# Reading the interface between a minibinder and a methyltransferase

On a helix near the end of the target, a class I SAM-dependent methyltransferase, sits a phenylalanine around which the first and third helices of a 79-residue minibinder met. All structures and outcomes here were computed, so each verdict reflects a prediction rather than a laboratory measurement.

Target sequence: MTEQNLENFSLEHLNLEAVYQGYKGDAPVGILAPWDIADAQPAVIAAEDAGQVSGDVIDVGCGLGDNAIFLASRGYRVTGIDGAPTAIQEAKKRARAKGLDVDFAVADATSLDGYENRFDTVIDSGLYHCLTEDNQRRYMDALYRATKPGARLHLLCFAEELPAVFPVAQRVSEKNLREIVGKQWNITVLRPVLYQTSLTPESIRQLISLAASETEDVSESLARFDPALASNPIDSVELDDQGRIKAPVWQLAAERIG

Starting binder, the first current lead: MKEIIEEFARILKELEKEYDKSDEYTPEEKIKIYENLIKKLYKLVVKAIKIGEKRAYLTAYLIYFLINTLIRFINEIKK

Predicted starting complex, target first:
């Protein structure tokens, strides 16, 4: 990544390219990418197990490719897109390592130019909550153009109950989903579920310990501006069987109107 | 690392100063102040990631925390 590319950073949503650049350096970037569990999300696996994935699939905001790769391993023809070139490079590497063929490309989810009338199933695991409301509307319009009649949408996004330890700009309300997604998609499921992260209580304790011990001025300021981080919020989180933190998110399933 | 932590502390002190004076600003002025701080913090994240060690990534995560707090402040102003 050139310094020039970083100066073009947009404030409408965080550009995660800088985070993904860490993967090129062989550095342990996992704490900066809590969504990277090196596996598909349980909700995506469950949707496929239940027969709710069919035809040609697009994984929008695919990140490092884990959901797309899983679906390819189940025999689907999968396209994975993300706005971050470094994420796509890593996703391609991961697919090659497993001998799987996934069509990964850098693309803008708010336009999806060149993908018209192609997909039967949409997977959105963590993209929707990264978009402003205006871009959420553009994204939904783009998805409508990119999908076939009868298409299904499976969406996971941060809910209002998300613990403060997760550094997100916004949490999505049920009202937002019903108004924006519901305009073009018939919502059949909208419920809270638990999203698997790569974070552990130990990794969060290390973060808090660093803030407290080496950056006293930082710790005092964080306590002032984000007191939940200073108060050790990990005592209230749920864990998977490997001790990794699970985060409450919205699960939305829907069928395209028309 | 020492340089990154010192700069993070300076940005936080700048934030405290501007926040304490927030009644002196229009909403548009507050947004520009927070956007400028976000740009400084983002450049610092890039520097921390380039160091490429665990402590630097933990520091980058703390900086991301503050970036998202400032974005929330901006979103509240725009409501």
């Amino acid at each position: 990544m050139t310094e020039q590319n970083l100066e073009n950073f947009s404030l409408e949503h965080l550009n995660l390219e800088a985070v993904y650049q860490g993967y090129k350096g062989d550095a342990p970037v996992g704490i900066l990418a809590p969504w990277d569990i090196a596996d598909a999300q349980p909700a995506v696996i469950a949707a496929e197990d239940a027969g709710q994935v069919s035809g040609d699939v697009i994984d929008v905001g695919c990140g490092l490719g884990d959901n797309a790769i899983f679906l390819a391993s189940r025999g689907y023809r999968v396209t994975g897109i993300d706005g971050a070139p470094t994420a796509i490079q890593e996703a391609k590497k991961r697919a090659r390592a497993k001998g799987l063929d996934v069509d990964f490309a850098v693309a803008d989810a708010t336009s999806l130019d060149g993908y018209e009338n192609r997909f039967d199933t949409v997977i959105d695991s963590g993209l929707y909550h990264c978009l402003t409301e205006d871009n959420q509307r553009r994204y939904m319009d783009a998805l409508y153009r990119a999908t076939k009649p009868g298409a299904r949408l499976h969406l996971l996004c941060f809910a209002e109950e998300l613990p403060a330890v997760f550094p997100v700009a916004q949490r999505v309300s049920e009202k937002n989903l019903r108004e924006i997604v519901g305009k073009q998609w018939n919502i059949t499921v909208l419920r809270p579920v638990l999203y698997q992260t790569s974070l552990t209580p130990e990794s969060i304790r290390q973060l808090i310990s660093l803030a407290a011990s080496e950056t006293e001025d930082v710790s005092e300021s964080l306590a002032r501006f984000d007191p939940a981080l200073a108060s050790n919020p990990i005592d209230s989180v749920e864990l998977d069987d490997q001790g990794r933190i699970k985060a409450p998110v919205w699960q939305l399933a829907a069928e395209r109107i028309g | 690392m020492k340089e990154i932590i010192e700069e993070f502390a300076r940005i936080l002190k700048e934030l405290e100063k501007e926040y304490d004076k927030s009644d002196e600003y229009t909403p548009e002025e507050k947004i520009k102040i927070y956007e400028n701080l976000i740009k400084k913090l983002y450049k610092l994240v890039v520097k921390a990631i380039k160091i490429g060690e665990k402590r630097a990534y933990l520091t980058a995560y703390l900086i991301y925390f503050l970036i998202n707090t400032l974005i929330r402040f901006i979103n509240e102003i725009k409501k």

## The helical faces around target L207 and F225

Trial 1 combined K54S, L62F and I71V in binder helix 3. K54 had hydrogen-bonded to target Q206, L62 had rested against target L207, L210 and A211, and I71 had touched target A169. The variant was predicted to behave as a compromised binder and was set aside. No reliable pose emerged, though phenylalanine may have crowded the leucine's site.

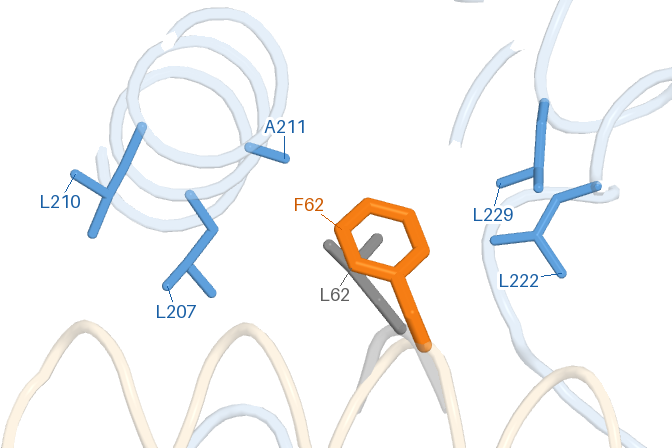
L62F near target L207, L210 and A211, with the old side chain gray, the new one orange and target residues blue. Each close-up shows one of several predicted models, with close polar atoms joined by dashes; the text follows the consensus of the predictions, so the two can differ.

Trial 2 made L12E, E16P and Y64T. L12 had contacted target V218 and S221, E16 target S221 and F225, and Y64 target L14 and V19. The computed affinity trailed that of the current lead by a wide margin. The binder could not be placed confidently; a charge against nonpolar surface, a helix-breaking proline and a lost ring were all plausible causes.

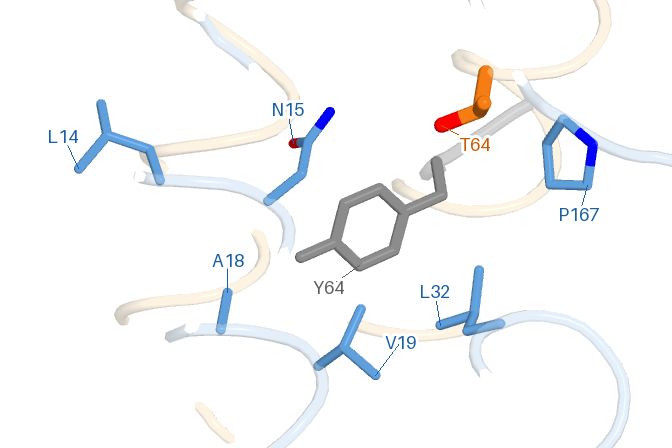
Y64T beside target L14, V19 and P167.

Trial 3 introduced L15I, V46Y and Y64I. L15 had leaned on target F225, V46 had grazed target A18, and Y64 had met target L14 and V19. Compared with the current lead, this binder showed a predicted loss of affinity. Its pose was uncertain, but isoleucine's early branching may have suited these helical positions poorly.

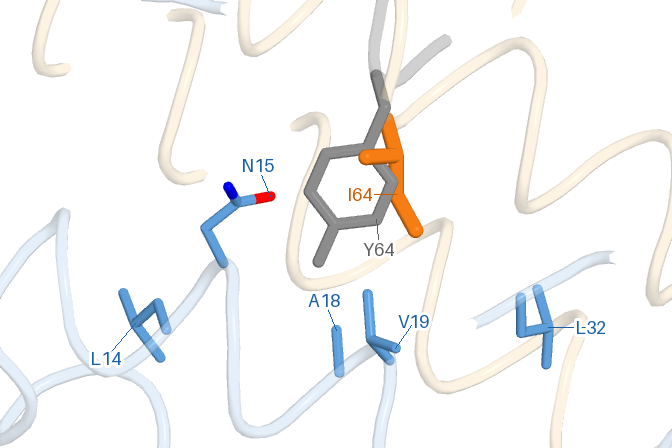
Y64I near target L14, A18 and V19.

Trial 4 brought together Y61H, Y64F and L66I. Y61 had sat among target I31, L32, P167 and L207, Y64 against target L14 and V19, and L66 had lacked a steady partner. The variant behaved as an improved binder in the prediction and became the current lead. H61 kept most of the packing and hydrogen-bonded to the target's I31 backbone, F64 retained target V19, and I66 reached target L222. Binder T69 also gained a bond to the target's F225 backbone. The added bonds and packing probably helped, though no substitution could be credited alone.

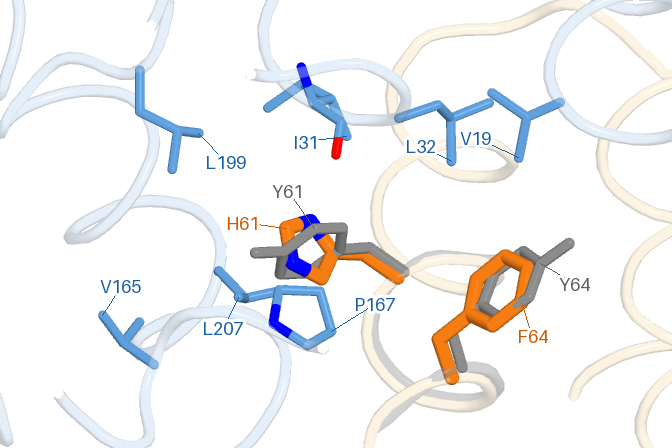
Y61H and Y64F among target V19, I31, P167 and L207.

Trial 5 changed only L15N, replacing a leucine that lay against target F225. The predicted affinity fell far below that of the current lead. No dependable pose remained, suggesting that a small polar amide could not replace hydrophobic packing beside the ring.

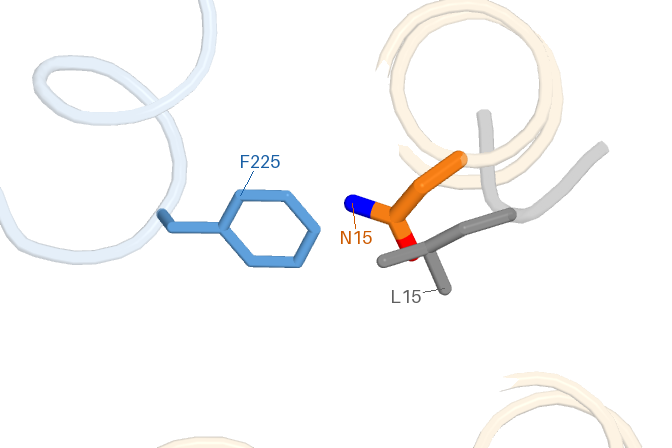
L15N next to target F225.

Trial 6 altered helix 1 with F8L, L12H and L15A. F8 had touched target V218, L12 target V218 and S221, and L15 target F225. Relative to the current lead, the binder showed a large computed loss of affinity. Its placement was unresolved, plausibly because the helix's hydrophobic face had become smaller and more polar.

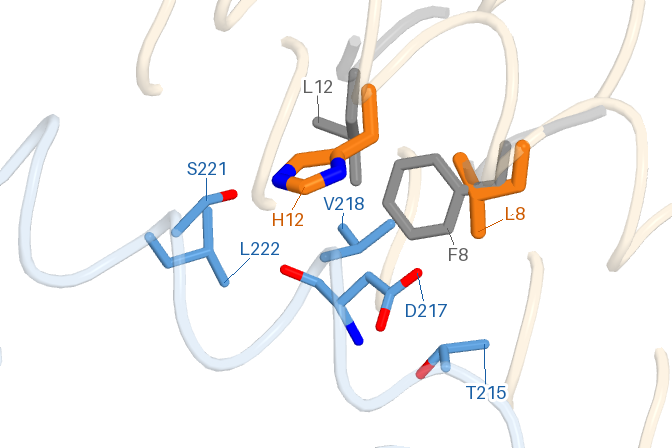
L12H and F8L facing target V218, S221 and L222.

## The target's E214, P167 loop and neighbouring surfaces

Trial 7 comprised R55K, F73I and I74N. R55 had formed a salt bridge with target E214, F73 had contacted target F225, and I74 had brushed target L11. The variant was modelled as a compromised binder. K55 lay against target L210 without the bridge, and neither I73 nor N74 held a steady contact. Losing either the ion pair or the aromatic packing could have been responsible.

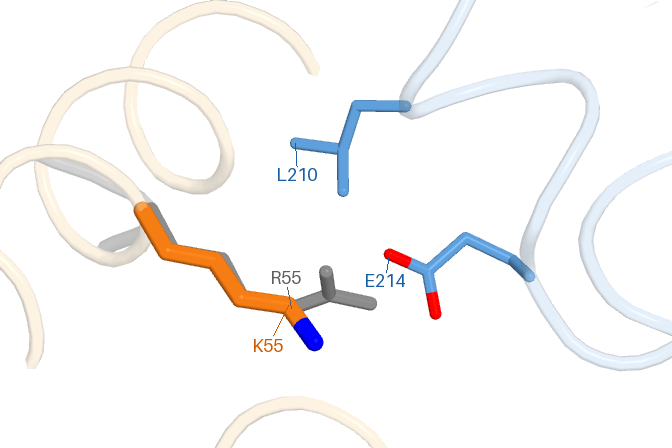
R55K with target L210 and E214.

Trial 8 made K43N, V45M and F65K. K43 had grazed target E7, V45 had no steady contact, and F65 had lain among target V165, P167, L207, D226 and L229. The predicted affinity exceeded that of the current lead, and all three substitutions were carried forward. K65 formed a salt bridge with target D226 and hydrogen-bonded to the target backbone at A164 and V165, while N43 and M45 only skimmed the surface. A cation probably suited this acid and the nearby carbonyls, although the trial did not isolate it.

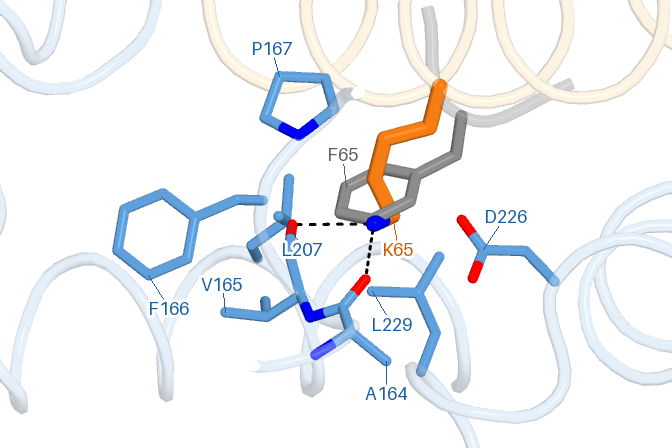
F65K among target A164, V165, P167 and D226.

Trial 9 tested L12Y, Y42L and L62Y. L12 had met target V218 and S221, Y42 target F9 and A18, and L62 target L207, L210, A211 and L229. Against the current lead, this binder showed a steep loss of predicted affinity. No trustworthy pose was found; the new tyrosines may have been too bulky, or the ring at 42 may have been missed.

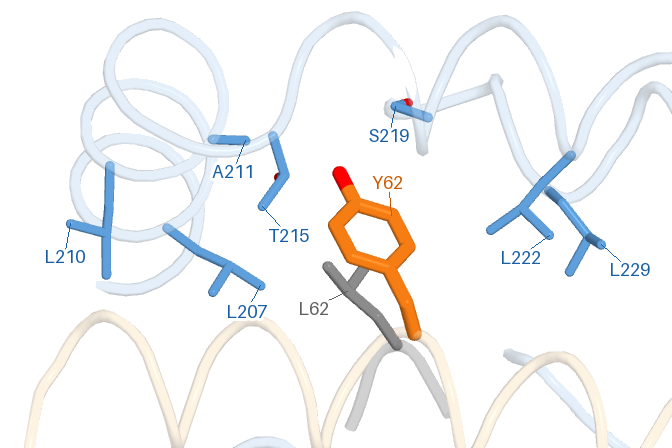
L62Y near target L207, L210, A211 and L229.

Trial 10 combined A9E, I38L and I74L. A9 had lightly touched target V218, I38 had pressed against target F9 and L11, and I74 had brushed target L11. The variant was predicted to be a severely compromised binder. With no reliable pose, the contacts offered no explanation, though repulsion between E9 and target D217 was conceivable.

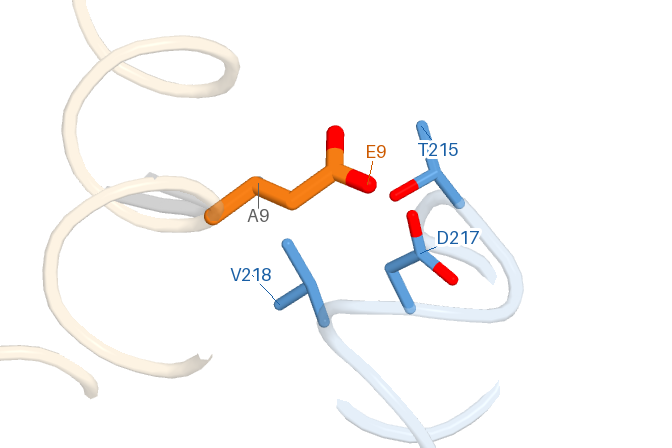
A9E laid onto the earlier design's pose, near target T215, D217 and V218.

Trial 11 introduced L12M, L62F and I74V. L12 had contacted target V218 and S221, L62 the target patch around L207, and I74, marginally, target L11. The expected affinity lagged far behind that of the current lead. The pose was again uncertain. Since every replacement was hydrophobic, shape seemed a likelier problem than polarity.

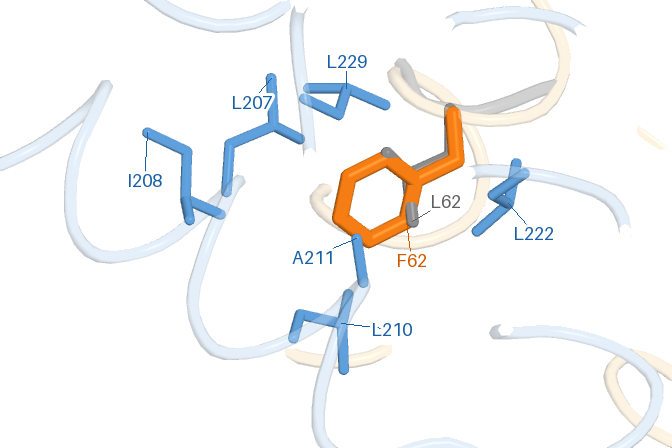
L62F laid onto the earlier design's pose, beside target L207, A211 and L222.

Trial 12 made the single substitution K65R. The lysine had paired with target D226, bonded to the target's A164 and V165 backbone, and touched target P167 and L229. Compared with the current lead, the binder showed a large predicted gain in affinity and took its place. R65 kept the bridge and the bond to target V165, while binder N68 regained a bond to the target's P167 backbone, lost in trial 8. Arginine's longer reach and flat charged group may have fitted better, but the contacts alone did not explain so large an effect.

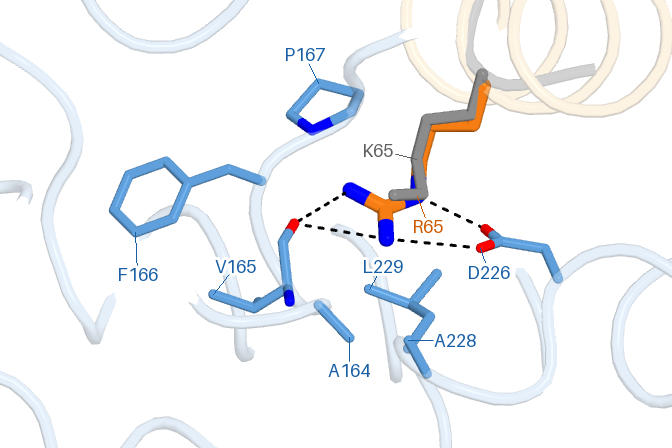
K65R with target V165, P167, D226 and L229.

Trial 13 joined A9Q, R65P and N68D. A9 had grazed target V218, R65 had bridged to target D226, and N68 had bonded to the target backbone at P167 and A169. In the prediction, the variant behaved as a greatly compromised binder. It had no convincing pose; proline removed the positive charge and probably distorted helix 3, while aspartate could not donate asparagine's side-chain hydrogen bonds.

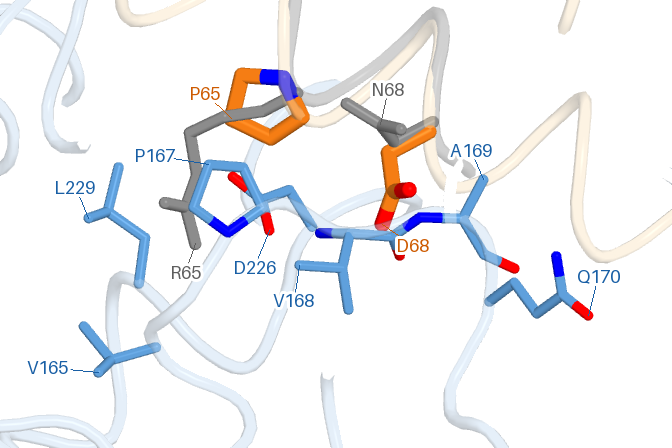
R65P and N68D laid onto the earlier design's pose, near target P167, A169 and D226.

Trial 14 carried L12H, L58F and R65K. L12 had touched target V218 and S221, L58 target I31, Q206 and L207, and R65 target V165, D226 and L229. The modelled affinity fell far short of the current lead's. No pose was dependable. Undoing trial 12 probably contributed, leaving the cost of the other substitutions unknown.

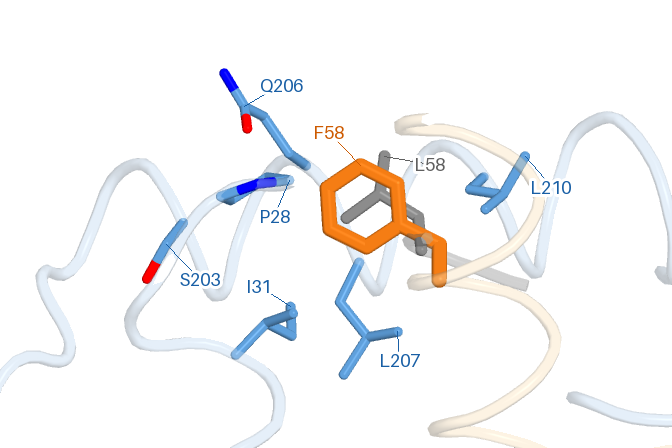
L58F among target I31, Q206 and L207.

Trial 15 made Y42V, R65F and R72Y. Y42 had covered target F9, L14 and A18, R65 had paired with target D226, and R72 had bonded to the target's V168 backbone. Relative to the current lead, the binder showed a large loss of computed affinity. V42 kept only target L14, F65 packed without polar bonds, and Y72 merely brushed target A169. Nonpolar contact apparently could not make up for the combined losses.

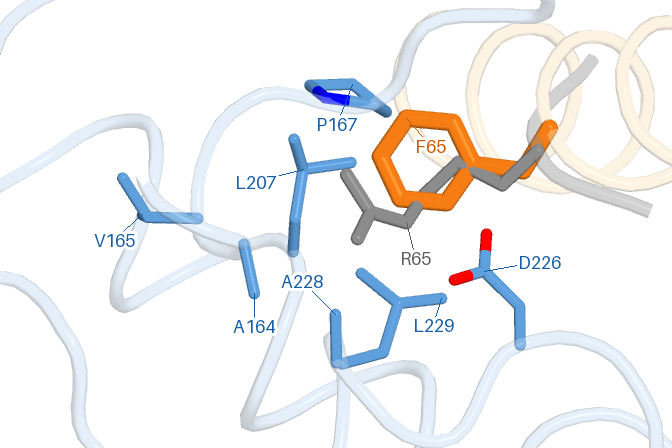
R65F near target P167, L207, D226 and L229.

## The rim and the patch around target L32

Trial 16 tested I5H alone, where isoleucine had rested on target E214. The variant was predicted to behave about like the current lead, which was retained. H5 hydrogen-bonded to target E214, but binder R55 lost its salt bridge there and settled against target L210, so the changes may have cancelled.

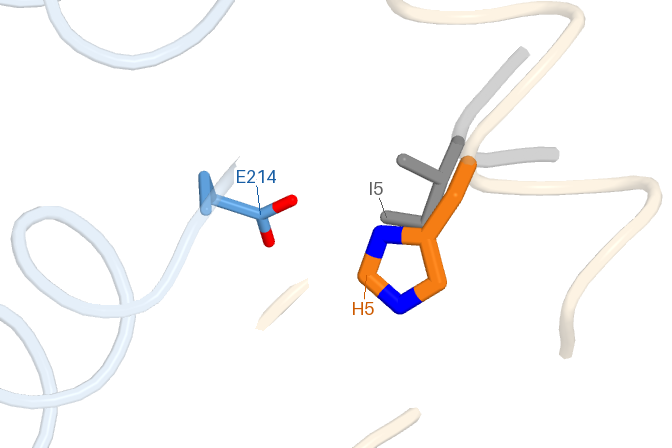
I5H beside target E214.

Trial 17 combined N43K, Y57N and N68F. N43 had skimmed target L6, Y57 had covered target A27, P28 and L32, and N68 had bonded to the target's P167 and A169 backbone. The computed affinity roughly equalled that of the current lead, and the substitutions were not kept. K43 had no steady partner, N57 retained target L32, and F68 lay along target P167, V168 and A169. Packing by the new ring may have offset the lost contacts.

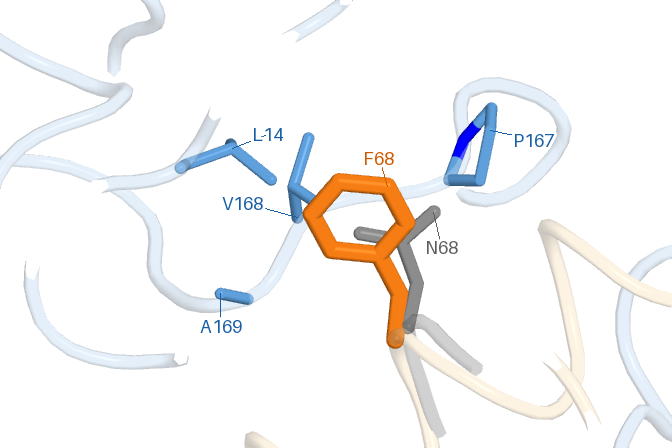
N68F against target P167, V168 and A169.

Trial 18 introduced I49Y, Y57N and H61Y. I49 had touched target G22 and L32, Y57 target A27, P28 and L32, and H61 had bonded to the target's I31 backbone. Compared with the current lead, the binder showed a predicted loss of affinity. Y49 added target A18 and V19, but N57 lost target P28, Y61 packed without the hydrogen bond, and binder N68 lost its bonds to the target backbone. These losses may have outweighed the extra packing.

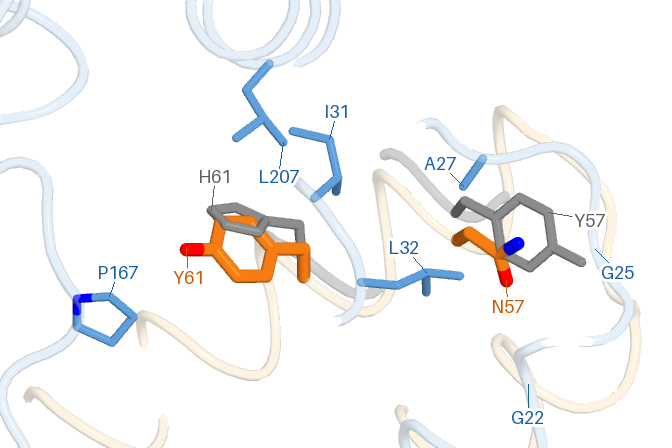
H61Y and Y57N near target A27, I31, L32 and P167.

## The whole interface

The best design overall came from trial 12 and was predicted to bind far better than the start, with a confidently modelled interface. It differed from the start by K43N, V45M, Y61H, Y64F, F65R and L66I.

Final sequence: MKEIIEEFARILKELEKEYDKSDEYTPEEKIKIYENLIKKLYNLMVKAIKIGEKRAYLTAHLIFRIINTLIRFINEIKK

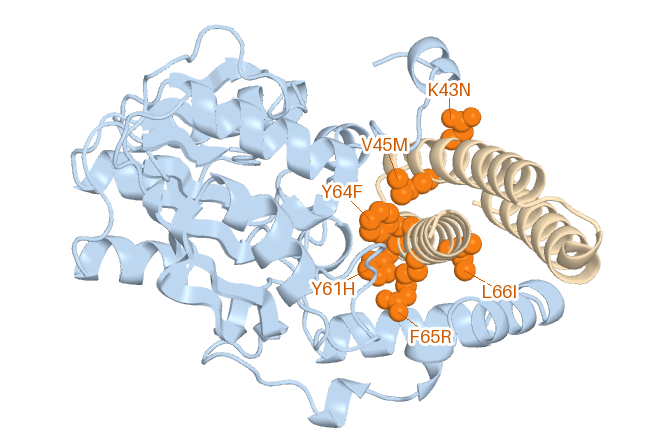
The final complex, with the target pale blue, the binder pale orange and side chains that differ from the start as orange spheres.

The predictions favored a hydrophobic face with well-placed polar anchors. The clearest evidence, from single substitutions, supported arginine at binder position 65, reaching target D226 and the V165 backbone, and leucine rather than a polar amide at 15, against target F225. Combined substitutions pointed less directly to histidine at 61 for the target's I31 backbone, phenylalanine at 64, isoleucine at 66, leucines at 12 and 62, and aromatic rings at 42 and 73. Binder position 5 tolerated histidine, and 57 and 68 tolerated change when altered together.

The predictions disfavored variants that put proline within the helices, enlarged the side chain at 62, or made the hydrophobic face of helix 1 more polar. Against this target, they favored side chains that matched the shape of its nonpolar patches and offered partners to D226 and the exposed backbone.